How does a nanobody grip a run of strands where greasy side chains sit among acidic ones? This site on a DUF402 domain-containing protein from Bifidobacterium offers leucine, valine and tyrosine to pack against, but also aspartate and glutamate, which are costly to bury without polar partners. All structures and outcomes here are computed, and none has been tested at the bench.

Target sequence: MTRFDQTGVTLTKHQNNAALGVNILPDAEMRAYGFTDHVPEEWYLCRKVSEDGTTTLNLTIAKDGSDWVIDVLDEHFLQPYDYQGLLERNPDNGYARAVADECERQYRLLTEAGILTGWHEGMYV

Starting nanobody: QVQLQESGGGLVQPGGSLRLSCAASGLKRYIKIMSWYRQAPGKERELVATTSLYSDTIQYADSVKGRFTISRDNAKNTVSLQMNSLKPEDTAVYYCNLKLFRNGNVSEYWGQGTQVTVSS

A model of the two together, with the target as the first chain:
């Protein structure tokens, strides 16, 4: 199984997050979950979602509640990792499947913590 | 609008040191990766060092490992490149690069470049 399409091209697809929302917990709880605010106006979370540690789930939340961003990145190649598109073309892509499974687990944990809203099982894969 | 401000280039003798700095401004809420590239005359631009402002991922070109150190100041959206044990082969224009990630897309920005000259 490859990390990318058989052509070797990284595929980019917008994840449809229109139904999602985020809640900002008190600072101590955000830090206890694993968020940092080294960029002062933002909470930031990074989680490894591949066994080799090079694919990460990244969430930034503006502290004023105005905006937030989720992206999955291949940090070795410094580019977006589009596991949804890869699985649409080849459902048996083992690397993309493992990333998808771990992203789902992370979304479930964020939902259970009260940080993520509007997510449900299977929403993305 | 996004702007990159580079500083710190100059002329130095072999074995010397320089510190480059790049500050980003105009940023919106994005996942941010900052890098240094360089281009010597007649050669293609090459990656020198990269770091994420949001993770501990740091990468170096083999030719600079052990001599160059990238560091970041997340509060100022600034990265620096400490260049030690400089060699004539390090002579190049050094460029700050910023990648911004949002919604599965990447936007890329370049600084104006700063000259580093290592010469006897």
């Amino acid at each position: 199984m490859t990390r990318f399409d058989q052509t070797g091209v990284t595929l980019t697809k917008h994840q449809n997050n229109a139904a999602l929302g985020v809640n900002i917990l008190p600072d101590a709880e955000m830090r206890a979950y694993g968020f940092t605010d080294h960029v002062p106006e933002e909470w930031y979370l990074c989680r490894k979602v591949s066994e080799d540690g090079t694919t990460t789930l990244n969430l930034t939340i503006a502290k004023d509640g105005s905006d937030w961003v989720i992206d999955v990145l291949d940090e070795h190649f410094l580019q977006p990792y589009d596991y949804q598109g890869l699985l649409e073309r080849n459902p048996d892509n083992g690397y993309a499947r493992a990333v998808a499974d771990e992203c789902e687990r992370q979304y479930r944990l964020l939902t259970e913590a009260g940080i993520l809203t509007g997510w449900h099982e299977g929403m993305y894969v | 609008q996004v702007q990159l401000q580079e500083s710190g280039g100059g002329l130095v003798q072999p074995g010397g040191s320089l510190r480059l700095s790049c500050a980003a401004s105009g940023l919106k809420r994005y996942i941010k990766i900052m890098s240094w590239y360089r281009q010597a005359p007649g050669k293609e631009r090459e990656l020198v060092a990269t770091t994420s402002l949001y993770s501990d991922t740091i990468q170096y070109a083999d030719s600079v490992k052990g001599r160059f150190t990238i560091s970041r100041d997340n509060a100022k959206n600034t990265v620096s490149l400490q260049m030690n044990s400089l060699k004539p082969e390090d002579t190049a224009v050094y460029y700050c690069n910023l990648k911004l990630f949002r919604n599965g897309n990447v936007s890329e920005y370049w600084g104006q470049g700063t000259q580093v000259t290592v010469s006897s």

Residues are numbered sequentially along each chain, not by an antibody scheme. Each mutant is compared with the working design, the best so far, and its mutations are dropped unless it takes over.

## Exchanging small side chains

Problem: What does T50V+N105S do to the starting nanobody?

Solution: It is predicted to be neutral. V50 only grazes target L78, which T50 packed against, while S105 gains a hydrogen bond to target H14. The binder also shifts, and gains and losses may simply cancel.

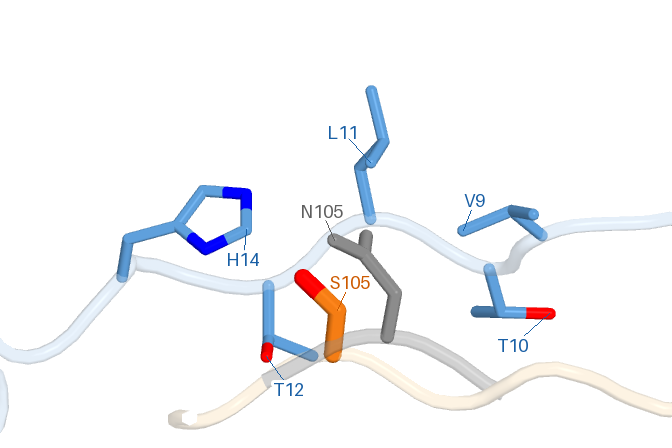
N105S near target T12 and H14, with the old side chain gray, the new one orange and target residues blue. Throughout, dashed lines are the polar contacts of just the one model drawn; only those that persist from model to model count as bonds in the text.

## Around target L78

Problem: How does I33V+F101Y fare?

Solution: It ranks worse. V33 still meets target L78, and Y101 keeps the phenylalanine's packing while adding a hydrogen bond to that leucine's backbone. Binder R102 loses its backbone bond to target D71, but the contacts offer no clear culprit.

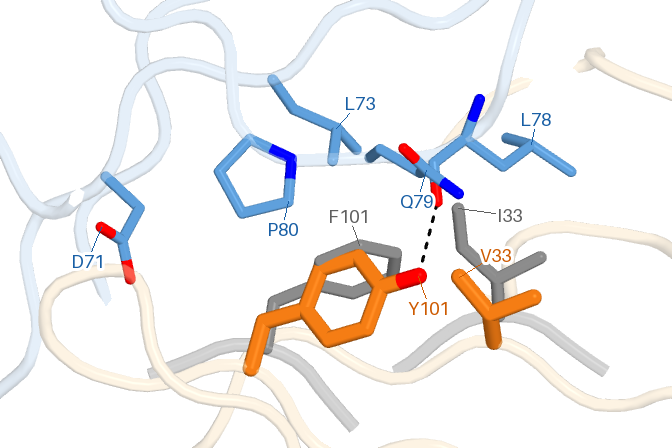
I33V and F101Y beside target L73, L78, Q79 and P80.

## Tryptophan and methionine

Problem: What happens with I33W+S55M?

Solution: Predicted affinity is much higher, and this becomes the working design. I33 packed against target L78, whereas the broad W33 ring covers target E75 too. S55 only brushed target Y44, and M55 finds no steady partner here. Tryptophan is the likelier contributor, though the pair is not separated.

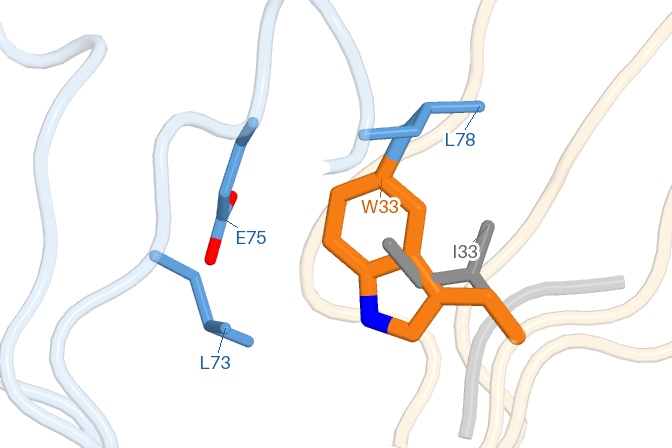
I33W with target L73, E75 and L78.

## Basic side chains

Problem: Does R29K+Q59R change the ranking?

Solution: It ranks about the same. K29 gives up the arginine's salt bridge to target D64 and its contact with A62, resting on D67 instead. R59 keeps the glutamine's hydrogen bond to the backbone of target E75 and adds one to that of H76, with no net reward.

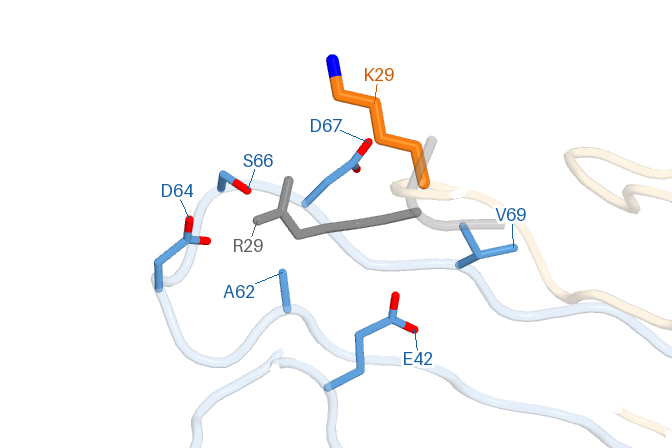
R29K among target A62, D64 and D67.

## An amide in CDR1

Problem: What if R29N removes that positive charge?

Solution: The mutation is predicted to be harmless, though no improvement. Like lysine, asparagine leaves target A62 and D64 for D67. The salt bridge therefore looks dispensable, as solvent-exposed ion pairs often are.

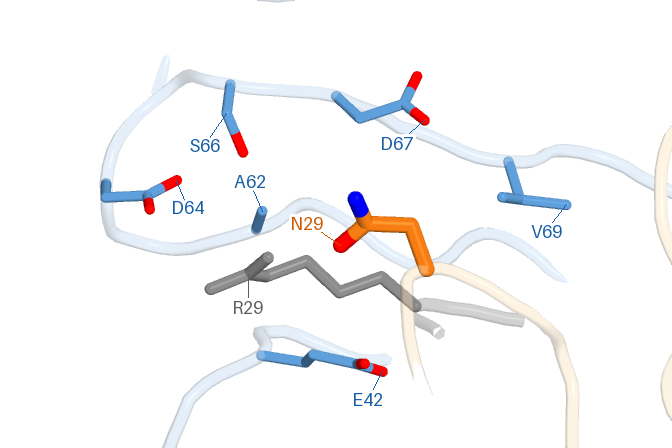
R29N near target A62, D64 and D67.

## Glutamines in CDR3

Problem: How does the loop respond to R102Q+N103Q?

Solution: Predicted affinity is lower. Q102 still packs against target V69 but cannot form the arginine's salt bridge to D67. Both binder positions also lose their backbone hydrogen bonds to target D71. Either the missing charge or a loosened loop could be responsible.

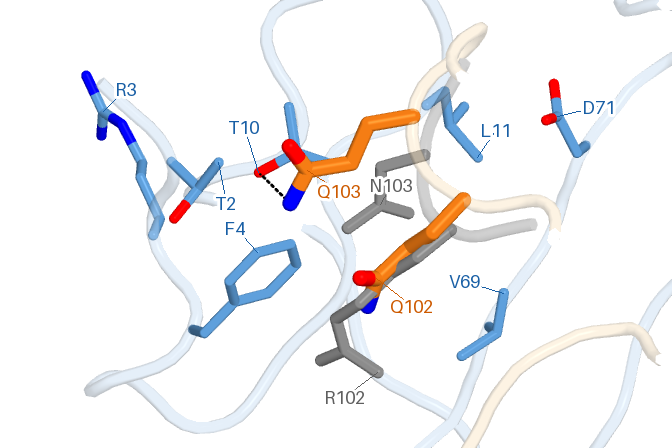
R102Q and N103Q with target V69 and D71.

## Hydroxyls in CDR1 and CDR3

Problem: What is the effect of W33T+G104S?

Solution: The pair is predicted to be deleterious. T33 hardly reaches target L78 and abandons E75, both of which tryptophan covered, and the binder shifts. S104 preserves glycine's backbone bond to target D71, so suspicion falls mainly on the missing ring.

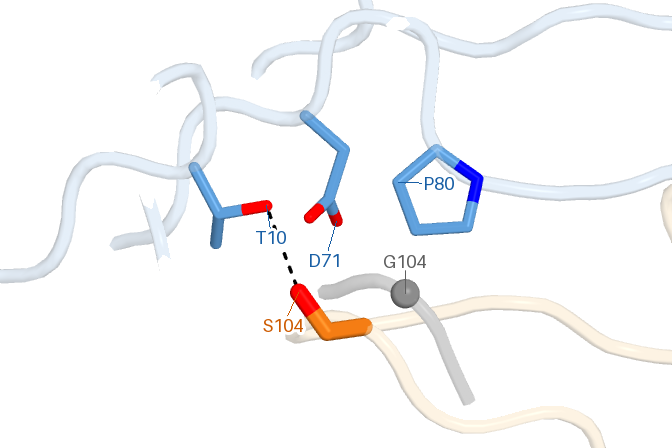
G104S near target D71 and P80, with the old binder laid onto the new pose.

## From phenol to amide

Problem: What does Y54Q do on its own?

Solution: It ranks better and joins the working design. Q54 keeps the tyrosine's hydrogen bond to target E42 and its packing on Y44, but lets go of V39. Binder I31 now reaches target Y44 too. Perhaps the slimmer donor satisfies the carboxylate while letting its neighbours settle.

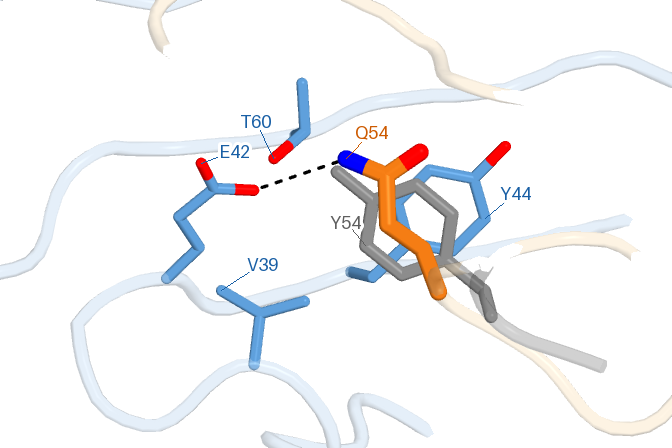
Y54Q beside target V39, E42 and Y44.

## Relocating a ring

Problem: Where does W33R+Q54W leave the design?

Solution: It ranks far worse. R33 still touches target L78 but replaces ring packing on E75 with hydrogen bonds to the backbone of E75 and H76. W54 packs against target Y44, C46 and E75, yet lacks glutamine's bond to E42. The binder moves, pulling its I31 off target Y44 and N58. Either mutation could drive the decline.

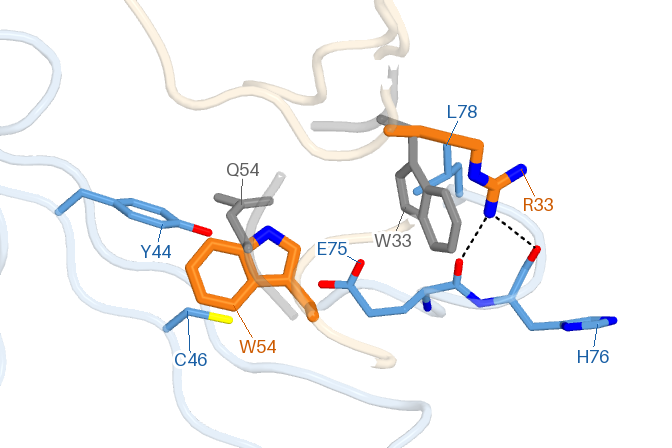
W33R and Q54W near target Y44, C46, E75 and L78, with the old binder laid onto the new pose.

## Aliphatics in CDR2

Problem: How does D56I+T57L suit this site?

Solution: It is predicted to be very harmful. I56 trades the aspartate's hydrogen bond to target H38 for packing on Y44, and L57 leans on target E75, which threonine only skimmed. Binder Q54 also loses its bond to target E42. The added grease seems a poor substitute for those polar links.

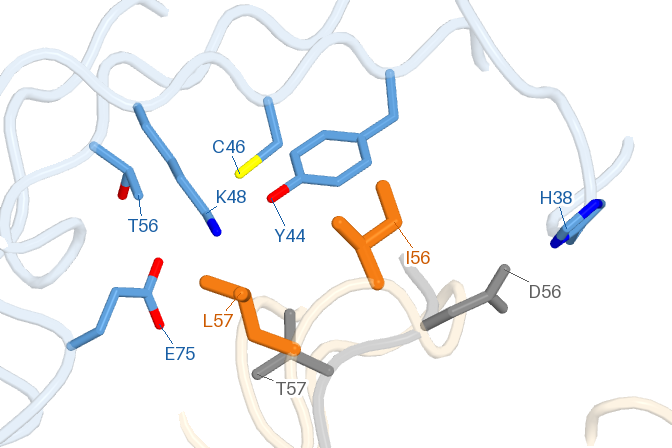
D56I and T57L among target H38, Y44 and E75.

## Replacing a glycine

Problem: What comes of G104Y?

Solution: The ranking is essentially unchanged. The backbone bond to target D71 survives, and the new ring packs against target Y81 and D82. This position appears to have room for bulk but to gain little from it.

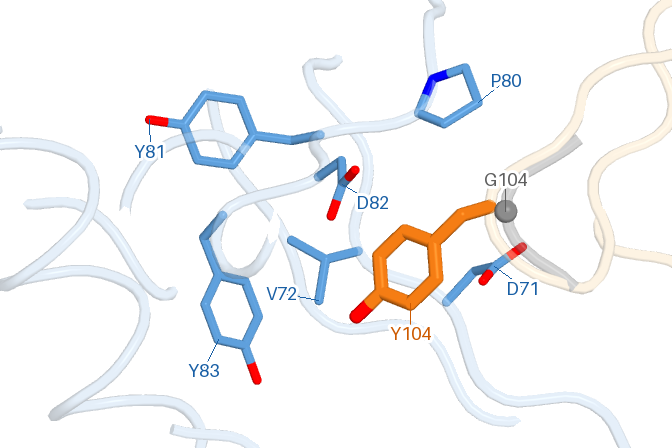
G104Y with target D71, Y81 and D82.

## Charges in CDR3

Problem: What follows from K99R+R102E?

Solution: Predicted affinity is far lower. R99 hydrogen-bonds to the backbone of target L78, where lysine packed. E102 loses the arginine's hold on target D67, V69 and D71, and the binder shifts. Repulsion between carboxylates is a plausible cause, though K99R may contribute.

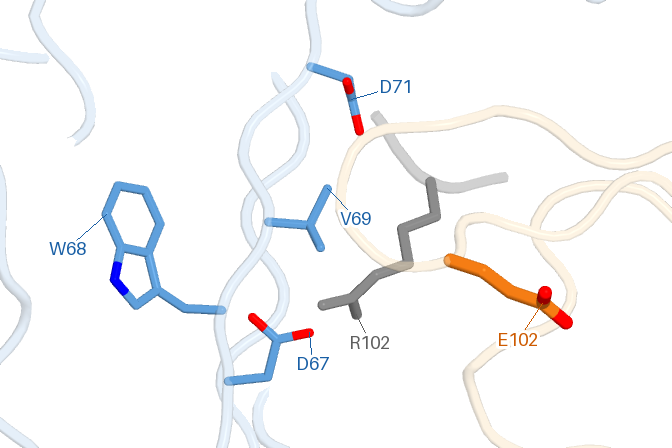
R102E near target D67, V69 and D71.

## Lysine and arginine in CDR1

Problem: How does R29K+S35R compare?

Solution: This mutant ranks worse. K29 lies against target E42 and A62 instead of D67. R35 presses on target L78, which serine scarcely touched, and binder K99 gains bonds to the target backbone there. Since R29K was tolerated in another pairing, a bulky charge at 35 is the likelier problem, though the contacts do not show why.

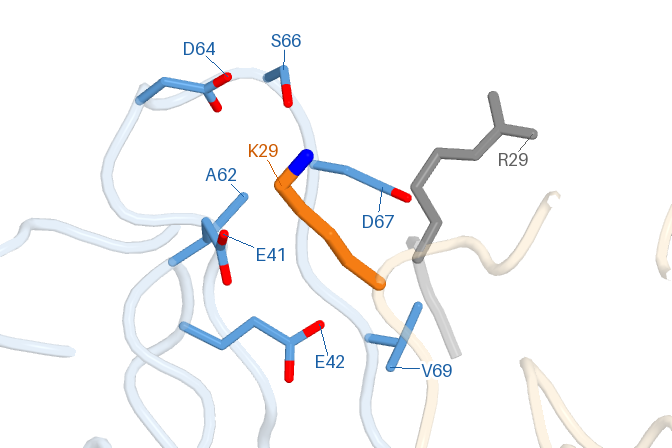
R29K among target E42, A62 and D67.

## An amine and an aromatic

Problem: What does L53K+N103F bring?

Solution: It is predicted to be neutral. L53 barely met the target, whereas K53 forms a salt bridge to target E42 and contacts Y44 and T60. F103 retains the backbone bond to target D71 and packs against H14, W68 and their neighbours. But the binder shifts and its I31 leaves target Y44 and N58, possibly offsetting the gains.

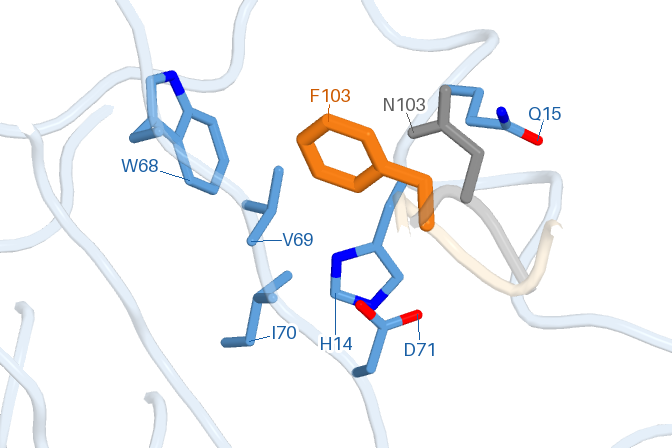
N103F beside target H14, W68, V69 and D71.

## A branched side chain

Problem: What happens with K99I alone?

Solution: Predicted affinity drops sharply. I99 packs against target L78, as lysine did, and also reaches target F4, so the contacts do not explain the fall. Lysine may support the loop's shape or complement the acidic surface.

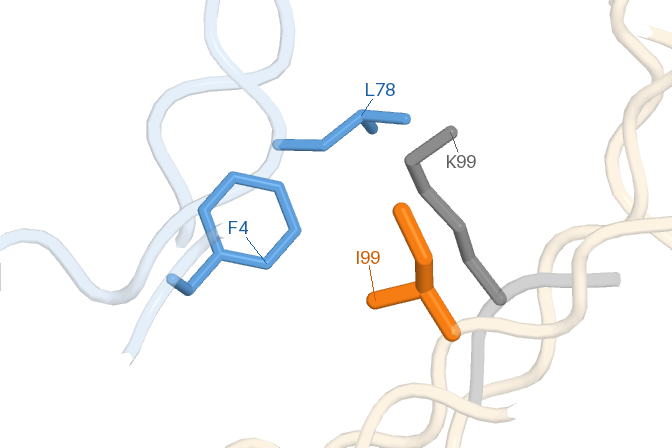
K99I with target F4 and L78.

## Neighbours in CDR1

Problem: How does R29N+Y30H fare?

Solution: It is predicted to be beneficial and becomes the working design. R29 rested on target D67; N29 keeps that contact, adds A62 and hydrogen-bonds to both the side chain and backbone of target T60. H30, like tyrosine, only brushes target T60 and V69, while binder R102 loses its backbone bond to target D71. R29N alone was neutral earlier, so the gain may depend on H30, the intervening Y54Q, or both.

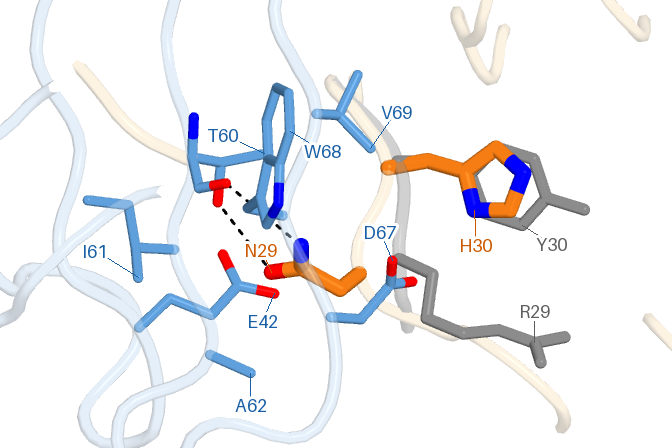
R29N and Y30H near target T60, A62, D67 and V69.

## What the target wants

The best design carries R29N+Y30H+I33W+Y54Q+S55M. It ranks far better than the start, with a confidently predicted interface.

Final nanobody: QVQLQESGGGLVQPGGSLRLSCAASGLKNHIKWMSWYRQAPGKERELVATTSLQMDTIQYADSVKGRFTISRDNAKNTVSLQMNSLKPEDTAVYYCNLKLFRNGNVSEYWGQGTQVTVSS

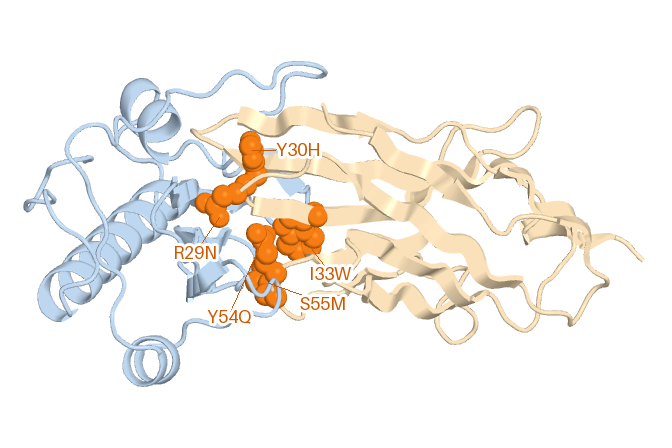
The final complex, target pale blue and binder pale orange, with side chains that differ from the start as orange spheres.

The predictions favor broad packing around target L78, supplied by binder W33 and F101, with lysine retained at 99. Binder I31 and M55 give further nonpolar cover to target Y44.

The target's acids are best met by polar partners: binder K32 and a slim donor, Q54, for E42, and binder R102 for D67. Target D71 bonds to the backbone of binder 103 and 104, where larger side chains can be tolerated. At binder 29, asparagine alongside H30 suits the strand at target T60.

The predictions disfavor isoleucine at binder 99 and, from paired mutations only, giving up W33, neutralizing or reversing the charge at 102, arginine at 35, and greasy residues at 56 and 57. Extra contacts alone often bring no predicted gain, especially when established ones are displaced.